User: The target is an SH3 domain-containing protein from Actinomycetes.

Target sequence: MSIRVLHDHDIPSRRAIRVRPGECVRVGERSPEWPAFVFVVTTNGEGWVPERHLDASRPEAIVCDDYDTQELPVGTGDLVEVLRSDDPSAWSWCRDRDGREGWVPHSALT

Starting minibinder: RRPSPAEIARERRKLMRVFRYLVKNKAASEISPRQRRVLRRRIARYFPDADDLSEEDAEIAEKLQELLAEQ

This is the structural model for those sequences.
Amino acid sequence: MSIRVLHDHDIPSRRAIRVRPGECVRVGERSPEWPAFVFVVTTNGEGWVPERHLDASRPEAIVCDDYDTQELPVGTGDLVEVLRSDDPSAWSWCRDRDGREGWVPHSALT
Amino acid sequence: RRPSPAEIARERRKLMRVFRYLVKNKAASEISPRQRRVLRRRIARYFPDADDLSEEDAEIAEKLQELLAEQ
Repeated sequence: MSIRVLHDHDIPSRRAIRVRPGECVRVGERSPEWPAFVFVVTTNGEGWVPERHLDASRPEAIVCDDYDTQELPVGTGDLVEVLRSDDPSAWSWCRDRDGREGWVPHSALT
Repeated sequence: RRPSPAEIARERRKLMRVFRYLVKNKAASEISPRQRRVLRRRIARYFPDADDLSEEDAEIAEKLQELLAEQ
């Protein structure tokens, strides 16, 4: 299912991480822009992860779902394929015409 | 404050997903001593009485205990 991007999405320079079930992570601040997300720190890096993918323990949590923080930079008018939508976070995992994949906020697509 | 019954049920479901993943995908050597301690604390907190598990979940819990007992 292909969609034309309506608004630019630039990504941070921070390297993406992937977390897997059973991994122990340190939990930091909730995102002021994206309330579903909390900052997590792992032995391999750090990034924003939806809180629903963590158990309730703090300041350390167990990851309960596989999650990749990779974002996809897109520009207005780009054609992207929506591979899966995640309404609770308001992001969708998309693929561009070069085959790169990553999260795109719904605000860039609607 | 004390978590509600709904919050407890949600945490138990999350942890069962973790347990299923580990039983299916990990050898004992791939679970660090730190992960073992953290997992055992979660088991003690959210699954203090194994009698309330479904047959399927009880089987997963048994396999997880075997996995955590190995080196």

All structures and binding outcomes here come from computation, not measurement.

What's the binding verdict on E11M, K14M and V23L in the binder?

Advisor: Unfavorable: much weaker predicted binding. On helix 1, E11 and K14 hydrogen-bond to the backbone of target A56 and L54. The methionines still touch target D55 and C64 but cannot make those bonds, which may explain the drop. Position 23 makes no lasting contact either way.

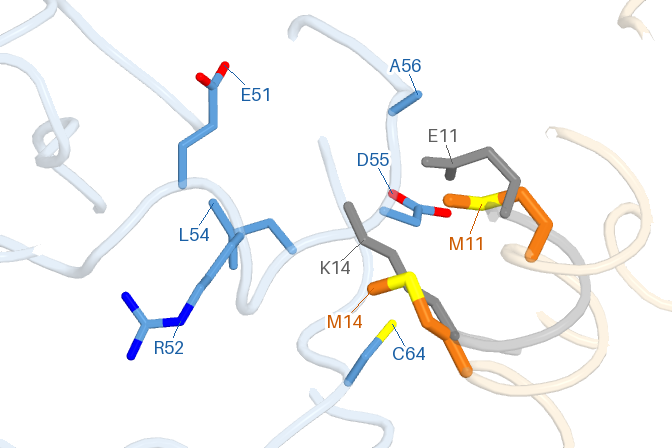
K14M and E11M near target L54, D55, A56 and C64, with old side chains gray, new ones orange and target residues blue. The close-ups each come from a single predicted structure, whose polar contacts are dashed; only those that persist from model to model count as bonds in the text.

User: Do R17W and V38W improve on the baseline?

Advisor: No, they are a large predicted setback, with no reliable placement of the binder. Tryptophan cannot replace R17's salt bridge to target D65, and it may be too bulky where helix 2's V38 rests against target C24 and I62.

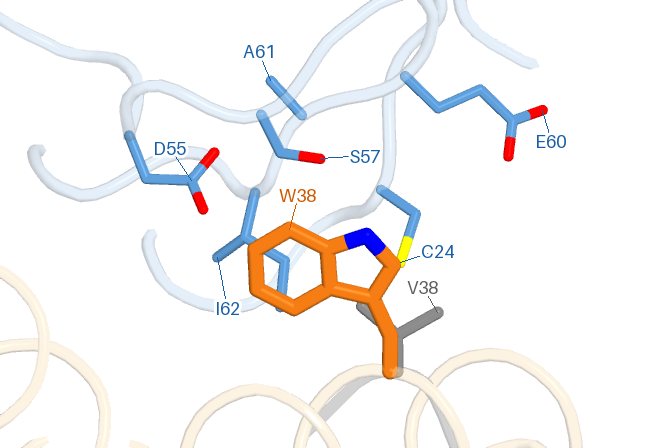
V38W near target C24, E60 and I62.

User: Up, down or flat: binding after E11D, V18E and Y21V?

Advisor: Far down in the prediction, and the pose is uncertain. V18E puts a charge where valine meets the target's nonpolar I62 and C64. Y21V removes the ring lying against target P21, and E11D shortens a hydrogen-bonding side chain. Any of these could contribute.

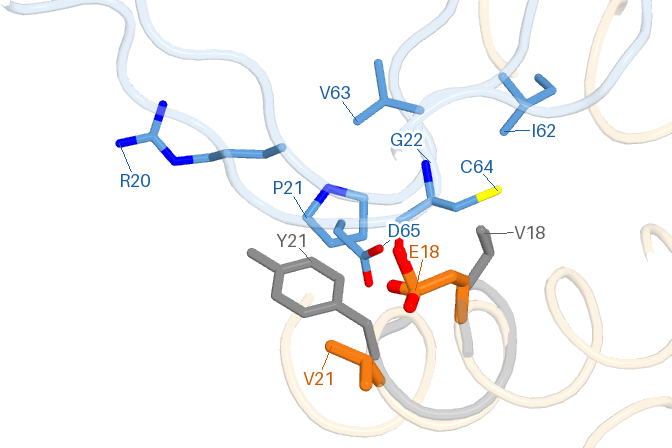
V18E and Y21V near target P21, I62 and C64.

User: How does predicted affinity change with E11Q, R17E and L39F?

Advisor: It falls. Q11 keeps the bond to target A56 and removes a negative charge near target D55, while F39 adds packing against target G22 and I62. However, E17 loses the salt bridge to target D65, and reversing that charge plausibly outweighs the gains.

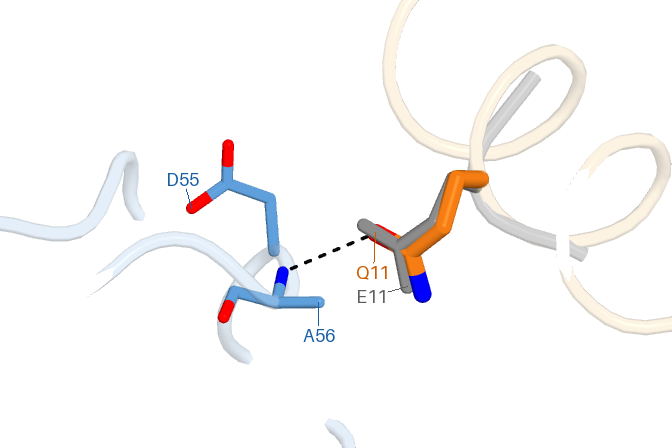
E11Q beside target D55 and A56.

User: What's the verdict on Y21R and L39N?

Advisor: Unfavorable: far weaker predicted binding, with no dependable pose. Y21 covers target P21, and L39 grazes target I62. Polar replacements probably suit these nonpolar surfaces poorly.

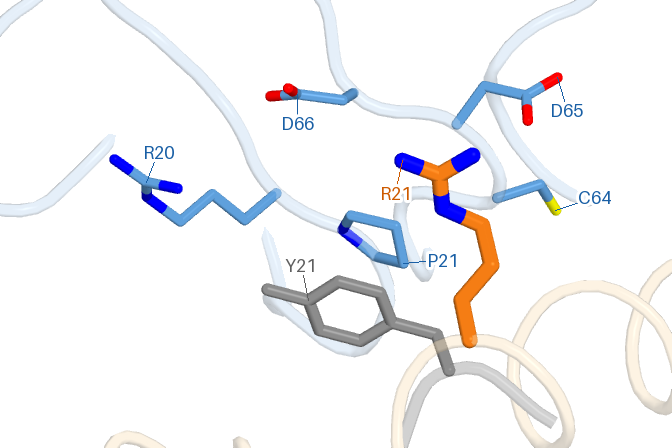
Y21R near target R20, P21 and D65.

User: Are R17A and Y21T an improvement?

Advisor: No, the prediction is much worse. Alanine gives up the salt bridge to target D65, and threonine only brushes target P21, where tyrosine offers a broad face. Binder V18 also loses target I62, suggesting that helix 1 sits less snugly.

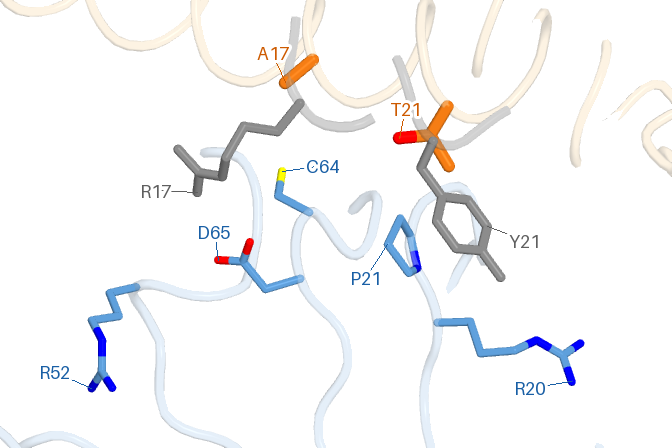
Y21T and R17A near target P21 and D65.

User: Up, down or flat after K14A, L15Q and Y21L?

Advisor: Sharply down, as modelled, without a trustworthy pose. Alanine lacks K14's means of bonding to target L54 and reaching C64, and leucine lacks Y21's flat ring. L15 only skims target D55, so the other two edits seem likelier causes.

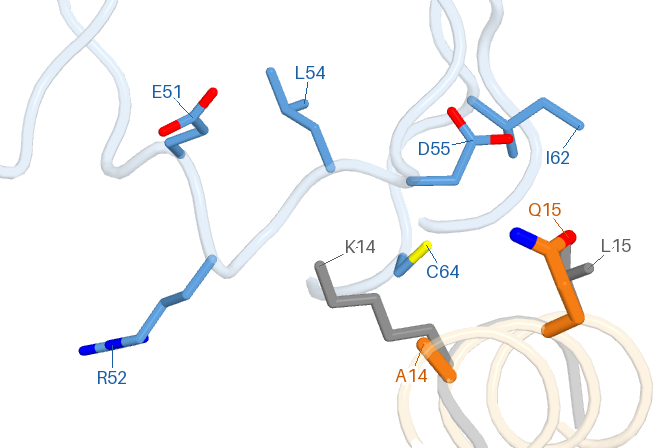
K14A and L15Q near target L54, D55 and C64, with the variant laid onto the earlier design's pose.

User: What happens to predicted affinity with K14M and Q35R?

Advisor: It falls steeply, and the binder's position is uncertain. Both edits replace side chains that hydrogen-bond to the target's backbone, K14 at L54 and Q35 at G22. Methionine has no donor, and arginine may be too long to stand in for glutamine.

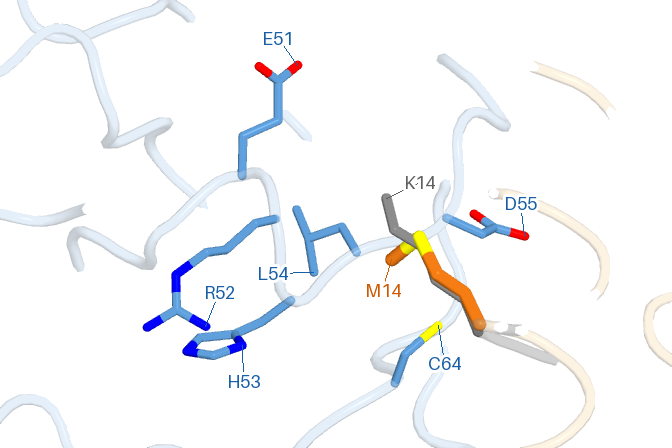
K14M near target R52, L54 and C64.

User: What's the verdict on V38L and R41Q?

Advisor: Favorable: stronger predicted binding, so both edits enter the baseline. Leucine keeps valine's contacts with target C24 and I62 and also reaches E60. Nearby, binder R34 and Q35 now rest against target C24, and L39 against target I62. Closer packing of helix 2 is a plausible cause, though R41Q, with no lasting contact before or after, could also contribute.

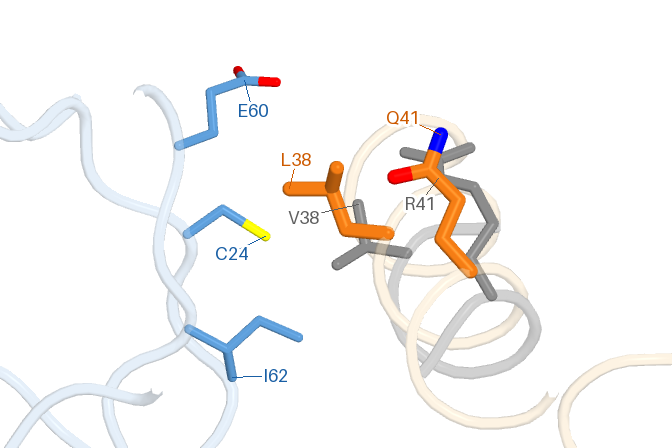
V38L and R41Q with target C24, E60 and I62.

User: Do L15R, Y21E and R42F improve on this baseline?

Advisor: No, they are predicted to be far worse, with no credible pose. R42 on helix 2 pairs with target D55, bonds to E60's backbone and lies against I62, and phenylalanine can make neither polar link. Y21E also trades the ring on target P21 for a charge, while L15R alters a marginal contact.

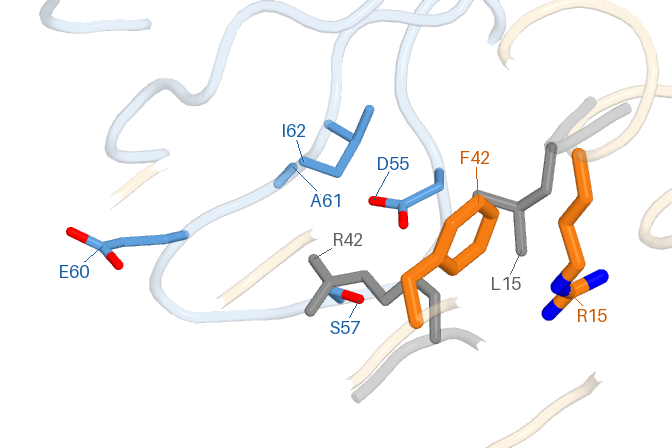
R42F and L15R near target D55, E60 and I62.

User: Up, down or flat after R34N and L38S?

Advisor: Flat in the prediction, so the baseline stays. N34 loses the salt bridge to target E60 and only grazes C24, while S38 retains just target I62. The contacts don't explain why these losses cost so little, but they caution against treating R34 or L38 as essential.

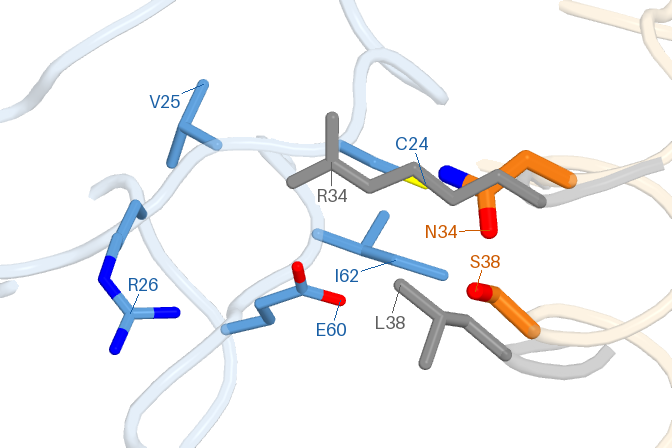
L38S and R34N near target C24, E60 and I62.

User: How does predicted affinity respond to E11K, R34K and R45N?

Advisor: It drops greatly, and no pose is convincing. K34 keeps the positive charge that pairs with target E60, and R45 scarcely meets target S57. That casts suspicion on E11K: although lysine might complement target D55, it may disrupt the bond to A56's backbone.

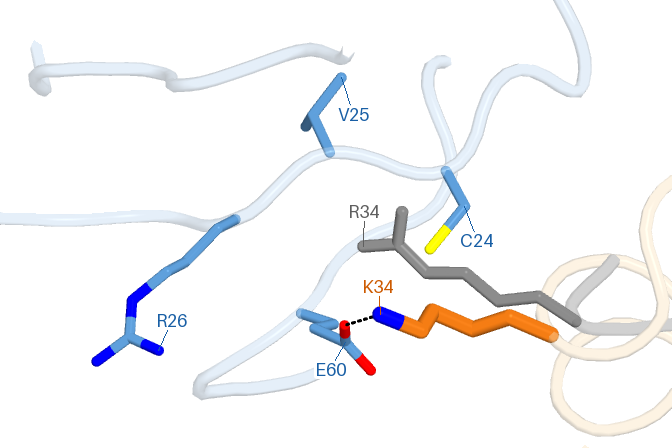
R34K near target C24, R26 and E60.

User: What's the verdict on R45M and Y46V?

Advisor: Unfavorable: much weaker predicted binding. These helix 2 residues lose their light touches on target S57 and A56, and binder R42 loses its bond to target E60's backbone. Such small changes don't readily explain so large a drop.

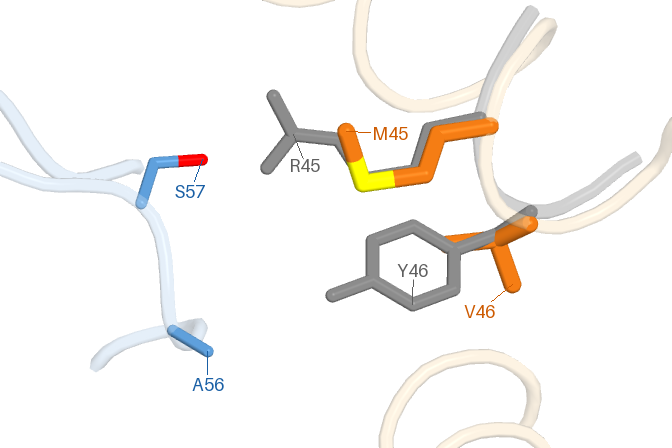
R45M and Y46V near target A56 and S57.

User: Are E11Q and R42H an improvement?

Advisor: No, they are a major predicted setback. Q11 still bonds to target A56. H42 hydrogen-bonds to target D55 and S57 and touches I62, but the salt bridge and the bond to E60's backbone are gone. Binder R34 and L38 each lose a contact too. A shorter, mostly neutral histidine seems a poor substitute for arginine.

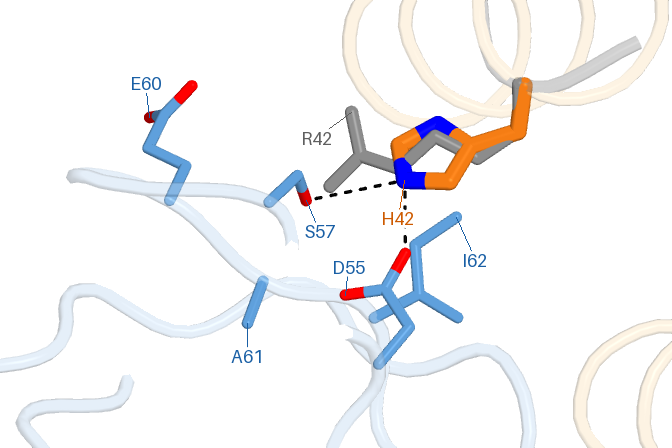
R42H near target D55, S57, E60 and I62.

User: Up, down or flat after R17L, R34G and R42N?

Advisor: Far down, as computed. The salt bridges to target D65, E60 and D55 all disappear. L17 just brushes target C64, G34 makes no lasting contact, and N42 only hydrogen-bonds to target D55. Losing three positive charges probably hurts against this acidic surface.

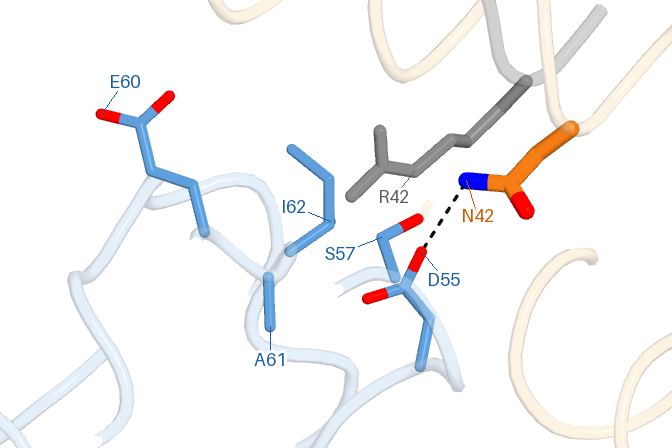
R42N near target D55, S57 and I62.

User: What do Q35I and L39F do to predicted affinity?

Advisor: It falls substantially. I35 still meets target C24 but cannot hydrogen-bond to G22's backbone, and F39 touches only target I62, as leucine does. Binder R34, L38 and R42 each lose a contact, so the lost bond or the added bulk may unsettle helix 2.

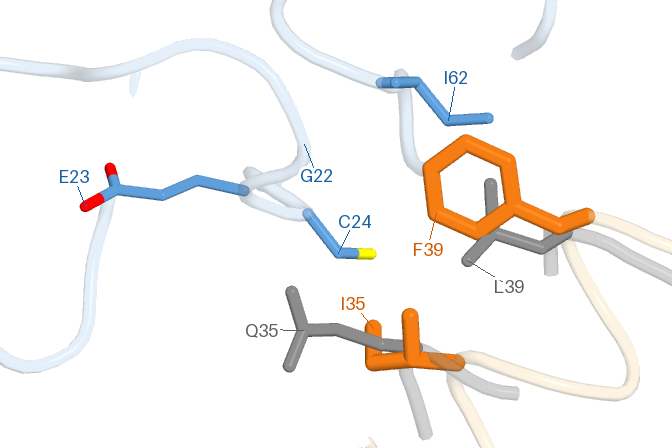
Q35I and L39F near target G22, C24 and I62.

User: What's the verdict on P33D, P48E and D52G?

Advisor: Favorable: stronger predicted binding, and all three join the baseline. Position 33 is in helix 2, and 48 and 52 are in a loop. None touches the target steadily before or after, so contacts don't explain the gain. The binder's own shape or overall charge might be responsible.

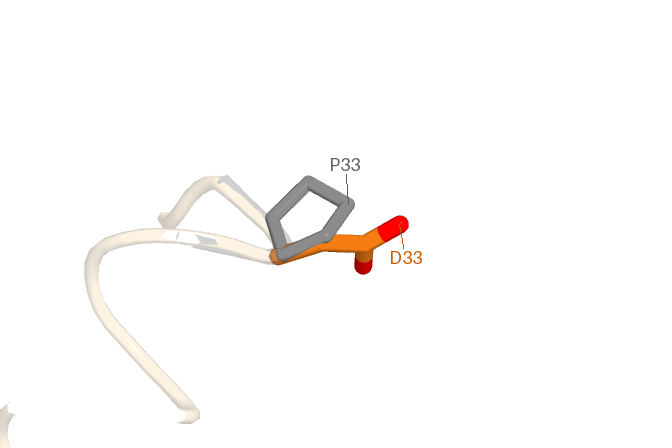
P33D, with no target residue close enough to be drawn.

User: Which design is best overall, and what does this target want?

Advisor: The best carries P33D, V38L, R41Q, P48E and D52G. It is predicted to bind far better than the starting design, with a confidently modelled interface.

Final sequence: RRPSPAEIARERRKLMRVFRYLVKNKAASEISDRQRRLLRQRIARYFEDADGLSEEDAEIAEKLQELLAEQ

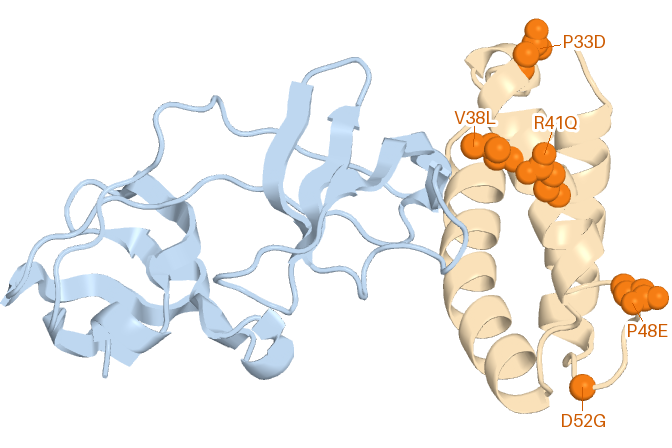
The whole final complex, with the target pale blue, the binder pale orange and side chains that differ from the start as orange spheres.

The predictions favor nonpolar packing surrounded by polar links, though edits always come in groups, so individual roles are inferred. Binder V18, L38 and L39 cover target I62 and its neighbors C24 and C64, while L22 meets target G22. Position 21 appears to want a broad ring against target P21, since every variant replacing that tyrosine fares far worse.

Around this patch, the predictions favor arginines at binder positions 17 and 42, facing target D65 and D55. They also favor hydrogen bonds from binder E11, K14 and Q35 to the target's backbone at A56, L54 and G22. Binder positions 34 and 38 are more forgiving, tolerating asparagine and serine together.

The predictions argue against putting charge on the nonpolar patch, bulk as large as tryptophan at 38, or replacing the backbone-bonding residues with hydrophobic ones. They also discourage giving up R17 or R42, and favor keeping R45 and Y46 despite their light contacts.